# Editing an antibody Fv against a Nitrospirota protein

The target is a light-independent protochlorophyllide reductase subunit B-like C-terminal domain-containing protein from Nitrospirota, possibly just one domain of it.

Target sequence: MAQARNGGTVAWDHDAEQRLNNVPGPVRAMAKVELERTALERGQARVTIALMEEVKAKYFGMAAKG

Starting heavy (HC) and light (LC) chains, each numbered sequentially: VH: QVQLQESGPGLVKPSETLSLTCTVSGGSISSSSYSWGWIRQPPGKGLEWIGSIVSSGTTFYNPSLKSRVTISVDTSKNQFSLKMNSMTAADTAVYYCARARPGIAGVNWENATPSFDYWGQGTLVTVSS VL: QSALTQPPSVSGAPGQRVAISCTGSSAYFRPGSAIHWYQQLPRTAPKLLIYGNNKRPSGVPDRFSGSQSGTSASLVITGLQPEDEADYFCQSWDTRLDASVFGTGTKVTVL

This is the structural model for those sequences.
Amino acid sequence: MAQARNGGTVAWDHDAEQRLNNVPGPVRAMAKVELERTALERGQARVTIALMEEVKAKYFGMAAKG
Amino acid sequence: QVQLQESGPGLVKPSETLSLTCTVSGGSISSSSYSWGWIRQPPGKGLEWIGSIVSSGTTFYNPSLKSRVTISVDTSKNQFSLKMNSMTAADTAVYYCARARPGIAGVNWENATPSFDYWGQGTLVTVSS
Amino acid sequence: QSALTQPPSVSGAPGQRVAISCTGSSAYFRPGSAIHWYQQLPRTAPKLLIYGNNKRPSGVPDRFSGSQSGTSASLVITGLQPEDEADYFCQSWDTRLDASVFGTGTKVTVL
């Protein structure tokens, strides 16, 4: 597995970036940090739509429990 | 359990600046999962969102108040703060701080509306000569 | 700036059903949109009552339910109790303004 060696920035696929821009502001700000961190940890050069769907459960895990 | 407590003056003179601080206990303000908001309520009236901040320092403001509001975070003290300039009698209200959770499972990213799940008890700020 | 309108008051006798509407622009009511509801008992801070249109936090009785359809959301209280006398607010997010918006508020009176 390739290690992440990004100097602090992660690129975004165009469609992923456009999708992020439509997310409510506070969630967008926090999700951006987490998505970029996850991409770096996995050695991915870019944030993709697929990664956004994978991380989605963390931010929408407010189901029946408090 | 997370608790939030507002602190600051209860009386502010017209044209002066309001400064309030919210102290968070039982949890960390440095969360990557929560945002922190200020909401006010004039006596006998409804709730008005003032703004929110995330631990990185990124802020979001009510457009009608944006020109005179600053929200900041001090992670070393586990606090976030509200500064509101040019106070008038119309700004007399109970001021609440609150924590907001991200959306819910199964919601599209674009529709994830933060909900305010813990609130401070509120502090009355009166603007009077 | 608030675009979420609620009736100023509703009332019912104990045991009855009351409903509170929350109406506004279609931007708040798209499929998948989340409307949240808060209960504010007299002289207290608001409390999250319903999130994500229809979900109850732990400790909220099942006589409180929520739904969303068209350009409207609804909070329903069945089996109305004296302790339900409170103000109720809906809330959502305006994506164009990047801002949270609360409804105008509804006082529930128990007769």

Every structure and binding outcome here is computed, and none has been measured.

## CDR-H3 around target V27 and F60

The first variant combines HC P102R, G103N, G106N and N111H. HC P102 rests on target V27 and Y59, both glycines graze target F60, and HC N111 has no steady contact. The result is a predicted loss. HC R102 keeps the proline's partners and adds target F60, but HC N106 drifts away and HC W109 trades target V27 for L35. Replacing two flexible glycines may strain the loop.

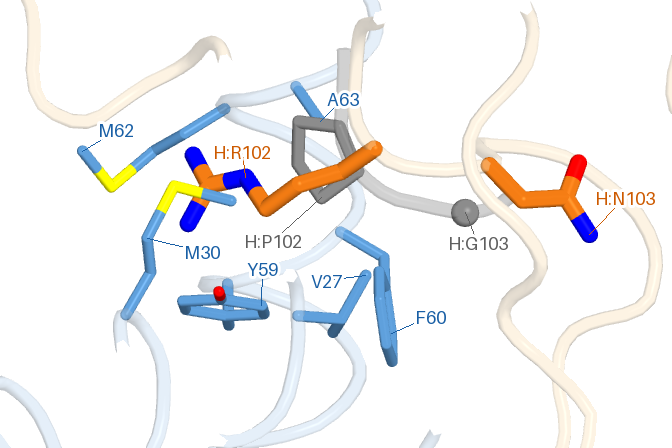
HC P102R and G103N near target V27, Y59 and F60, with old side chains gray, new ones orange and target residues blue. These views use one predicted model apiece and draw its polar contacts as dashes; the text follows the consensus of the predictions, so the two can differ.

Next come HC P102F, G106A and V107I with LC Y28N. Besides the proline and glycine just described, these replace a valine brushing target K56 and F60 and a tyrosine outside the interface. Predicted binding is about unchanged, so the starting design remains the current lead. HC F102 spreads over target P26, V27, M30, Y59 and F60, HC A106 meets target F60, and the HC I107 backbone hydrogen-bonds to target K56. More contact does not automatically help.

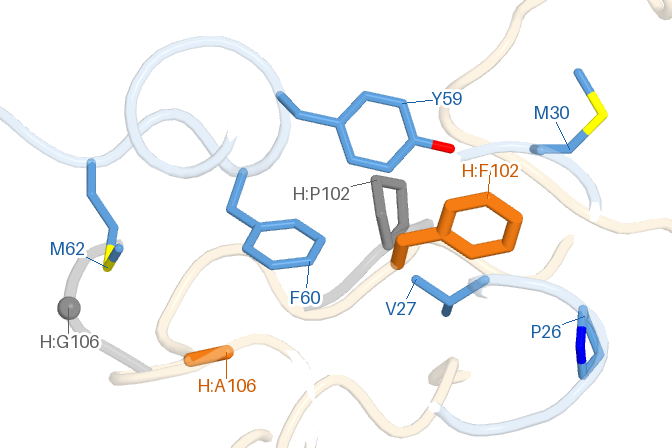
HC P102F and G106A beside target P26, V27, M30, Y59 and F60.

HC S35L, A112G and P114V replace a serine grazing target P26, an alanine against target V27 and F60, and a proline on target P24. This variant is a poorer predicted binder. HC L35 reaches target P26 and M30, but HC G112 only skims the surface and HC V114 shifts to target P26. Thinner hydrophobic packing and the loss of LC D98's salt bridge to target R28 could both contribute.

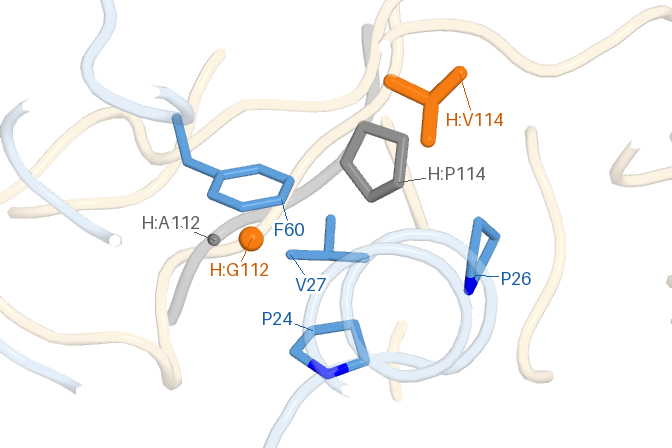
HC A112G and P114V with target P24, P26, V27 and F60.

## Around the target's G25 helix and the CDR-H3 tip

In CDR-H2, HC F60 covers target G25, P26 and A29. HC F60Y is tried with HC S32N and G106L, which replace light contacts with target M30 and Y59, and with target F60, respectively. A predicted loss follows. The tyrosine hydrogen-bonds to the target G25 backbone but leaves A29, while HC N32 bonds to target M30 and E34. New hydrogen bonds must repay the cost of displacing water, and these may not offset the packing lost.

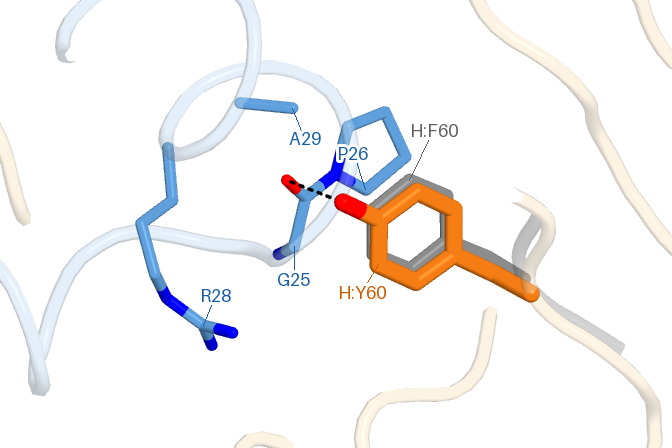
HC F60Y beside target G25, P26, R28 and A29.

HC F60K changes the same ring, alongside HC S33D, HC G106S and LC D98N. HC S33 and G106 touch the target lightly, whereas LC D98 bonds to the target G25 backbone and pairs with R28. The predicted loss is large, and the complex cannot be placed reliably. Putting a charge on a nonpolar patch while neutralizing a salt bridge is a plausible cause.

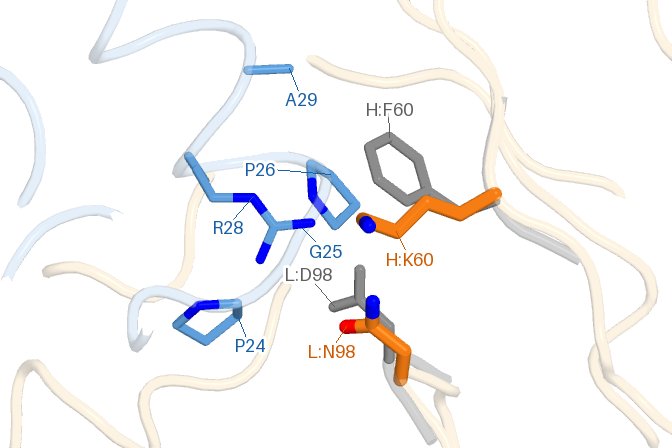
HC F60K and LC D98N near target G25, P26, R28 and A29, laid onto the current lead's pose.

HC V107M, HC N111W and LC S58Q alter peripheral residues: the valine brushes target K56 and F60, the asparagine has no steady partner, and the serine grazes target G66. Together they make a poorer predicted binder. None gains a firm contact, and HC A112 loses target F60, suggesting that the extra bulk disturbs the loop.

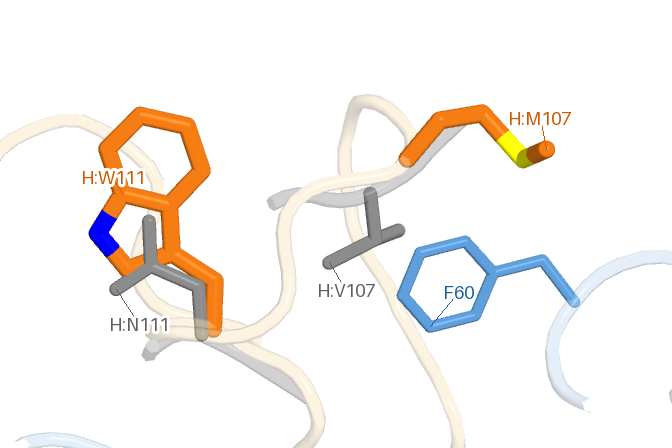
HC V107M and N111W near target F60.

HC R101G, HC A105I and LC D98F all change residues that hydrogen-bond to the target backbone, at G66, F60 and G25 respectively. This is a far poorer predicted binder, with no dependable binding arrangement. Phenylalanine cannot pair with target R28 as aspartate does, though either heavy-chain edit could also be responsible.

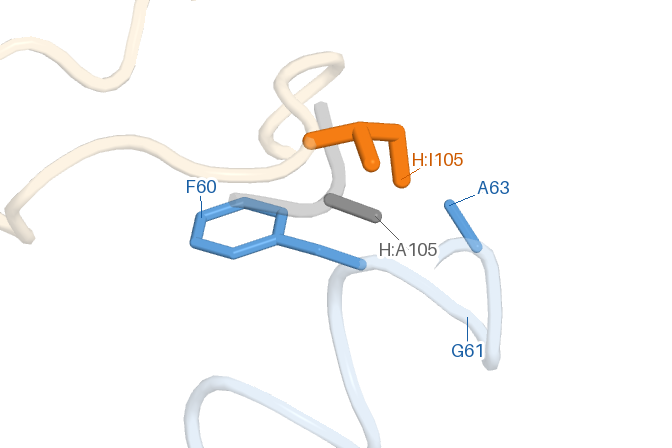
HC A105I beside target F60, G61 and A63.

## The base of CDR-H3 and CDR-L3

HC A112I and P114L enlarge the residues lying on target V27 and F60 and on target P24, while LC S100A changes one with no steady contact. The variant brings a predicted gain and becomes the current lead. HC I112 keeps the alanine's partners, HC L114 spans target P24, P26 and V27, and HC W109 adds target L20 and L35 while leaving V27. Fuller hydrophobic packing probably outweighs the loss of HC E110's salt bridge to target R19.

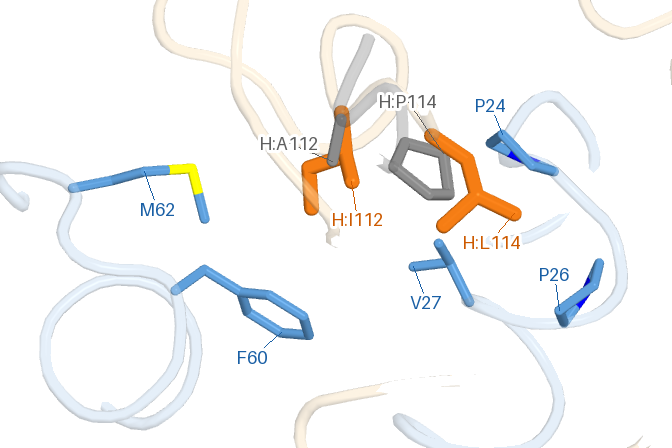
HC A112I and P114L against target P24, P26, V27 and F60.

From this lead, HC I112A and L114I revisit both positions, and LC W93Y changes a ring lying on target P24 and P26. The outcome is a predicted loss. The tyrosine keeps both prolines, but HC A112 misses target F60 and HC I114 makes only glancing contact. Shape seems to matter, since isoleucine branches closer to the backbone than leucine does.

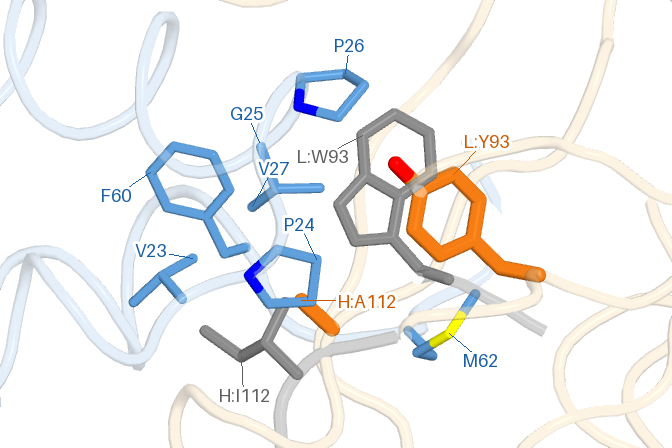
HC I112A and LC W93Y near target P24, P26, V27 and F60.

HC I112G, HC L114P and LC W93E change those same packing residues, joined by HC N108L at a site grazing target K56. A large predicted loss results, with no reliable pose. The edits probably remove too much nonpolar surface from around target P24, P26 and V27.

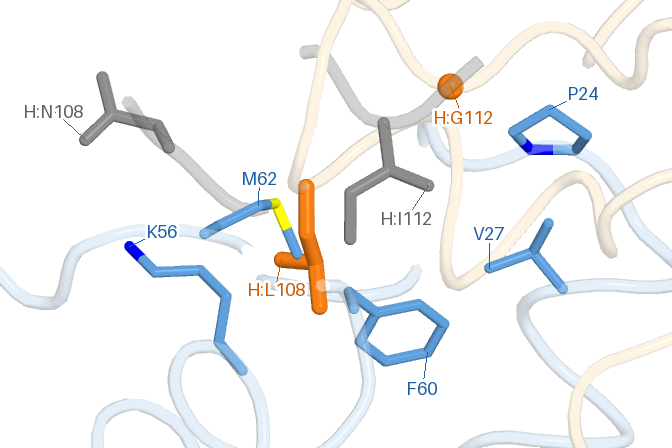
HC N108L and I112G near target V27, K56 and F60, laid onto the current lead's pose.

## The CDR-H1 edge and its neighbors

HC Y34F and S35A alter residues that brush target M30 and, for the serine, P26. With them come HC I112L, on target V27 and F60, and LC D98Y, at the salt bridge to target R28. This variant is a poorer predicted binder. HC L112 adds target V23, and LC Y98 settles on target P24, P26 and V27. The pose shifts and CDR-H2 loses contacts, perhaps because the salt bridge helps orient the antibody.

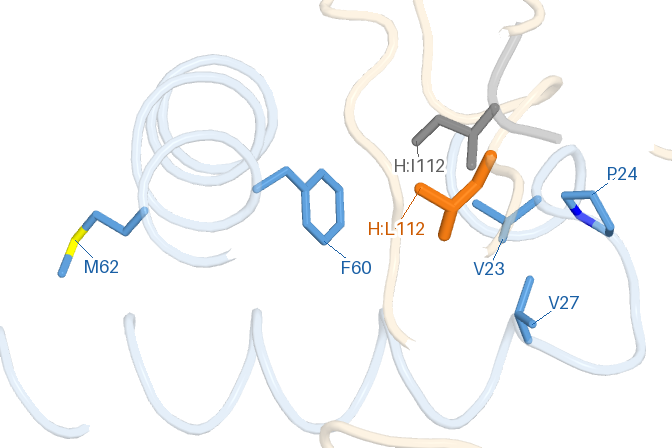
HC I112L with target V23, V27 and F60.

HC Y34V, S35W and N108W replace only light contacts, with target M30, P26 and K56. The predicted loss is large, and no trustworthy pose emerges. The old contacts do not explain this, although the tryptophans may lack room.

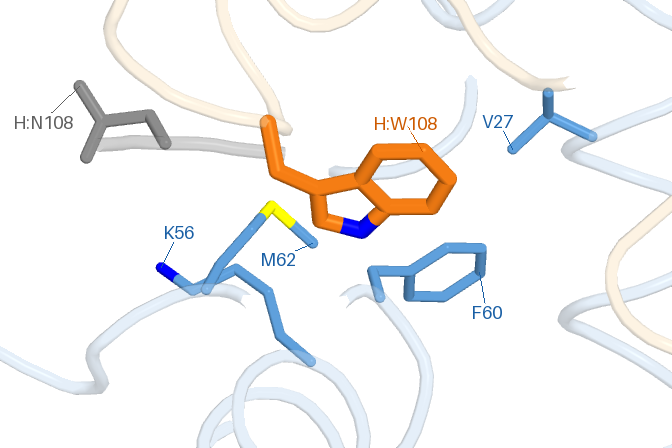
HC N108W near target K56 and F60, laid onto the current lead's pose.

HC Y34S, S56V and F60P change a tyrosine grazing target M30, a serine with no steady partner, and the ring over target G25, P26 and A29. They give a predicted loss. HC P60 makes no steady contact and HC L114 leaves target P24. Proline probably cannot cover the exposed start of this helix as phenylalanine does.

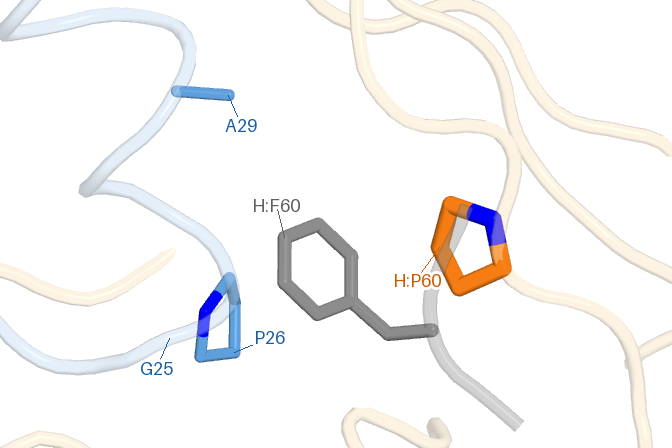
HC F60P beside target G25, P26 and A29.

## Target N22 to P24 and the Y59–F60 patch

HC G103I, I104L and N108S are combined with LC T95L. The first two sites lack steady contacts, HC N108 brushes target K56, and LC T95 rests on target N22. This variant is a better predicted binder and becomes the current lead. LC L95 lies against target V23 and P24, HC L104 reaches target F60 and M62, and HC S33 engages target Y59. Extending nonpolar contact on both flanks is a likely reason, though no edit is tested alone.

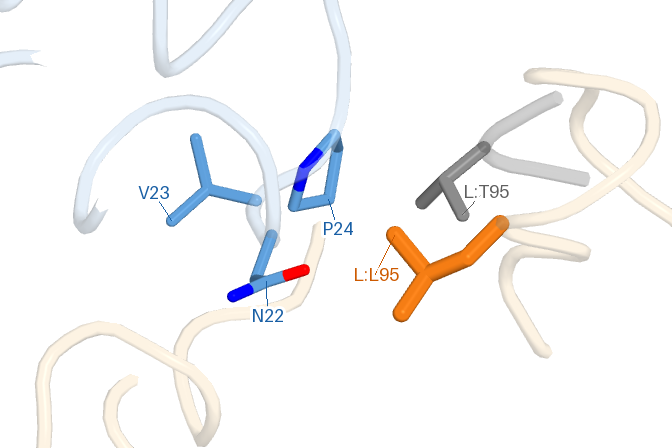
LC T95L beside target N22, V23 and P24.

HC R101T, P102R, S108R and N111D follow. In this lead, HC R101 grazes target Y59, HC P102 covers target V27, M30, Y59 and F60, HC S108 brushes target K56, and HC N111 has no steady partner. The result is a predicted gain, and all four edits carry forward. HC R102 lies on target V27, Y59 and F60, while the others touch little or nothing. The contacts do not explain the gain. HC P102R also appeared in the first variant's predicted loss, so its value may depend on its neighbors.

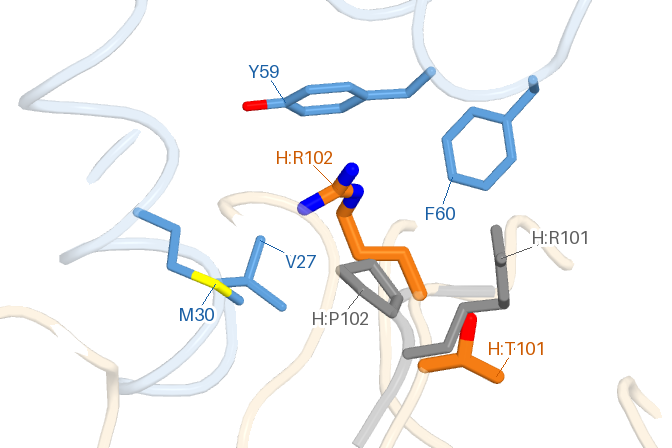
HC P102R and R101T near target V27, M30, Y59 and F60.

HC R102P and R108S undo two of those edits, at the target V27, Y59 and F60 patch and beside target K56, while LC R30A changes a residue off the interface. The variant is a poorer predicted binder. The proline touches target M30 and F60 but misses V27 and Y59, and HC W109 loses target R19 and V55. In this loop, arginine's long side chain may span the patch better.

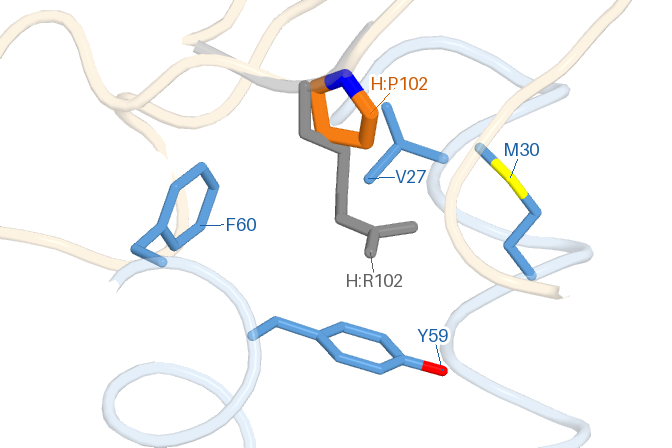
HC R102P with target V27, M30, Y59 and F60.

HC S35D, E110S and I112G come with LC W93E. HC S35 touches target P26, HC E110 again pairs with target R19, HC I112 covers target V27 and F60, and LC W93 covers target P24 and P26. The predicted loss is large, with no reliable placement. Stripping hydrophobic contacts and a salt bridge while setting acids beside prolines is probably too disruptive.

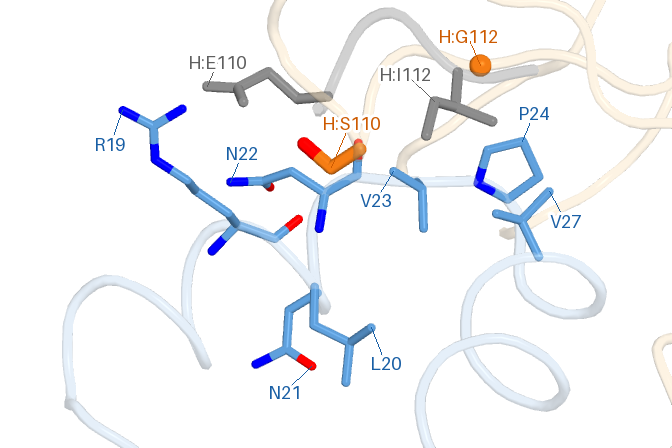
HC E110S and I112G near target R19, N22 and V27, laid onto the current lead's pose.

HC F60I, HC I112Y and LC L95G change the residues over target G25, P26 and A29, over V27 and F60, and over N22 to P24, respectively. A predicted loss follows. HC Y112 hydrogen-bonds to the backbone of target F60 and G61, but HC I60 misses target A29 and LC G95 loses contact. Again, new hydrogen bonds apparently fail to repay lost packing.

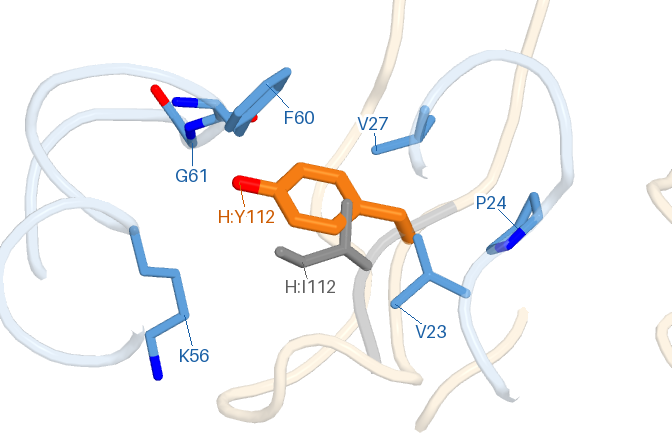
HC I112Y beside target P24, V27, F60 and G61.

## What the target wants

The best design is the current lead, a far better predicted binder than the start, with a confidently modelled interface. It carries HC R101T, P102R, G103I, I104L, N108R, N111D, A112I and P114L, plus LC T95L and S100A.

Its sequence: VH: QVQLQESGPGLVKPSETLSLTCTVSGGSISSSSYSWGWIRQPPGKGLEWIGSIVSSGTTFYNPSLKSRVTISVDTSKNQFSLKMNSMTAADTAVYYCARATRILAGVRWEDITLSFDYWGQGTLVTVSS VL: QSALTQPPSVSGAPGQRVAISCTGSSAYFRPGSAIHWYQQLPRTAPKLLIYGNNKRPSGVPDRFSGSQSGTSASLVITGLQPEDEADYFCQSWDLRLDAAVFGTGTKVTVL

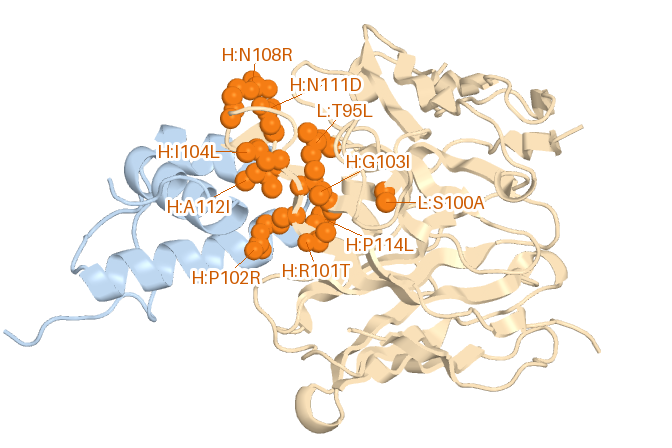
The whole final complex, with the target pale blue, the binder pale orange and side chains that differ from the start as orange spheres.

The predictions favor well-fitted hydrophobic cover from target V23 to V27 and on target F60. That means isoleucine at HC 112, leucines at HC 104, HC 114 and LC 95, phenylalanine at HC 60 and tryptophan at LC 93. HC W109, never edited, lies across the helices bearing target L20, A31, L35, M52 and V55. In this setting, HC R102 suits target V27, Y59 and F60.

They also favor an acid at LC 98 facing target R28, since every variant replacing it is a predicted loss. The pairing of HC E110 with target R19 looks more dispensable.

The predictions argue against glycine at HC 112, bulk at HC 35, new charges against target P24 and P26, and trading packing for hydrogen bonds. Because edits always come in groups, these preferences are inferences from combinations.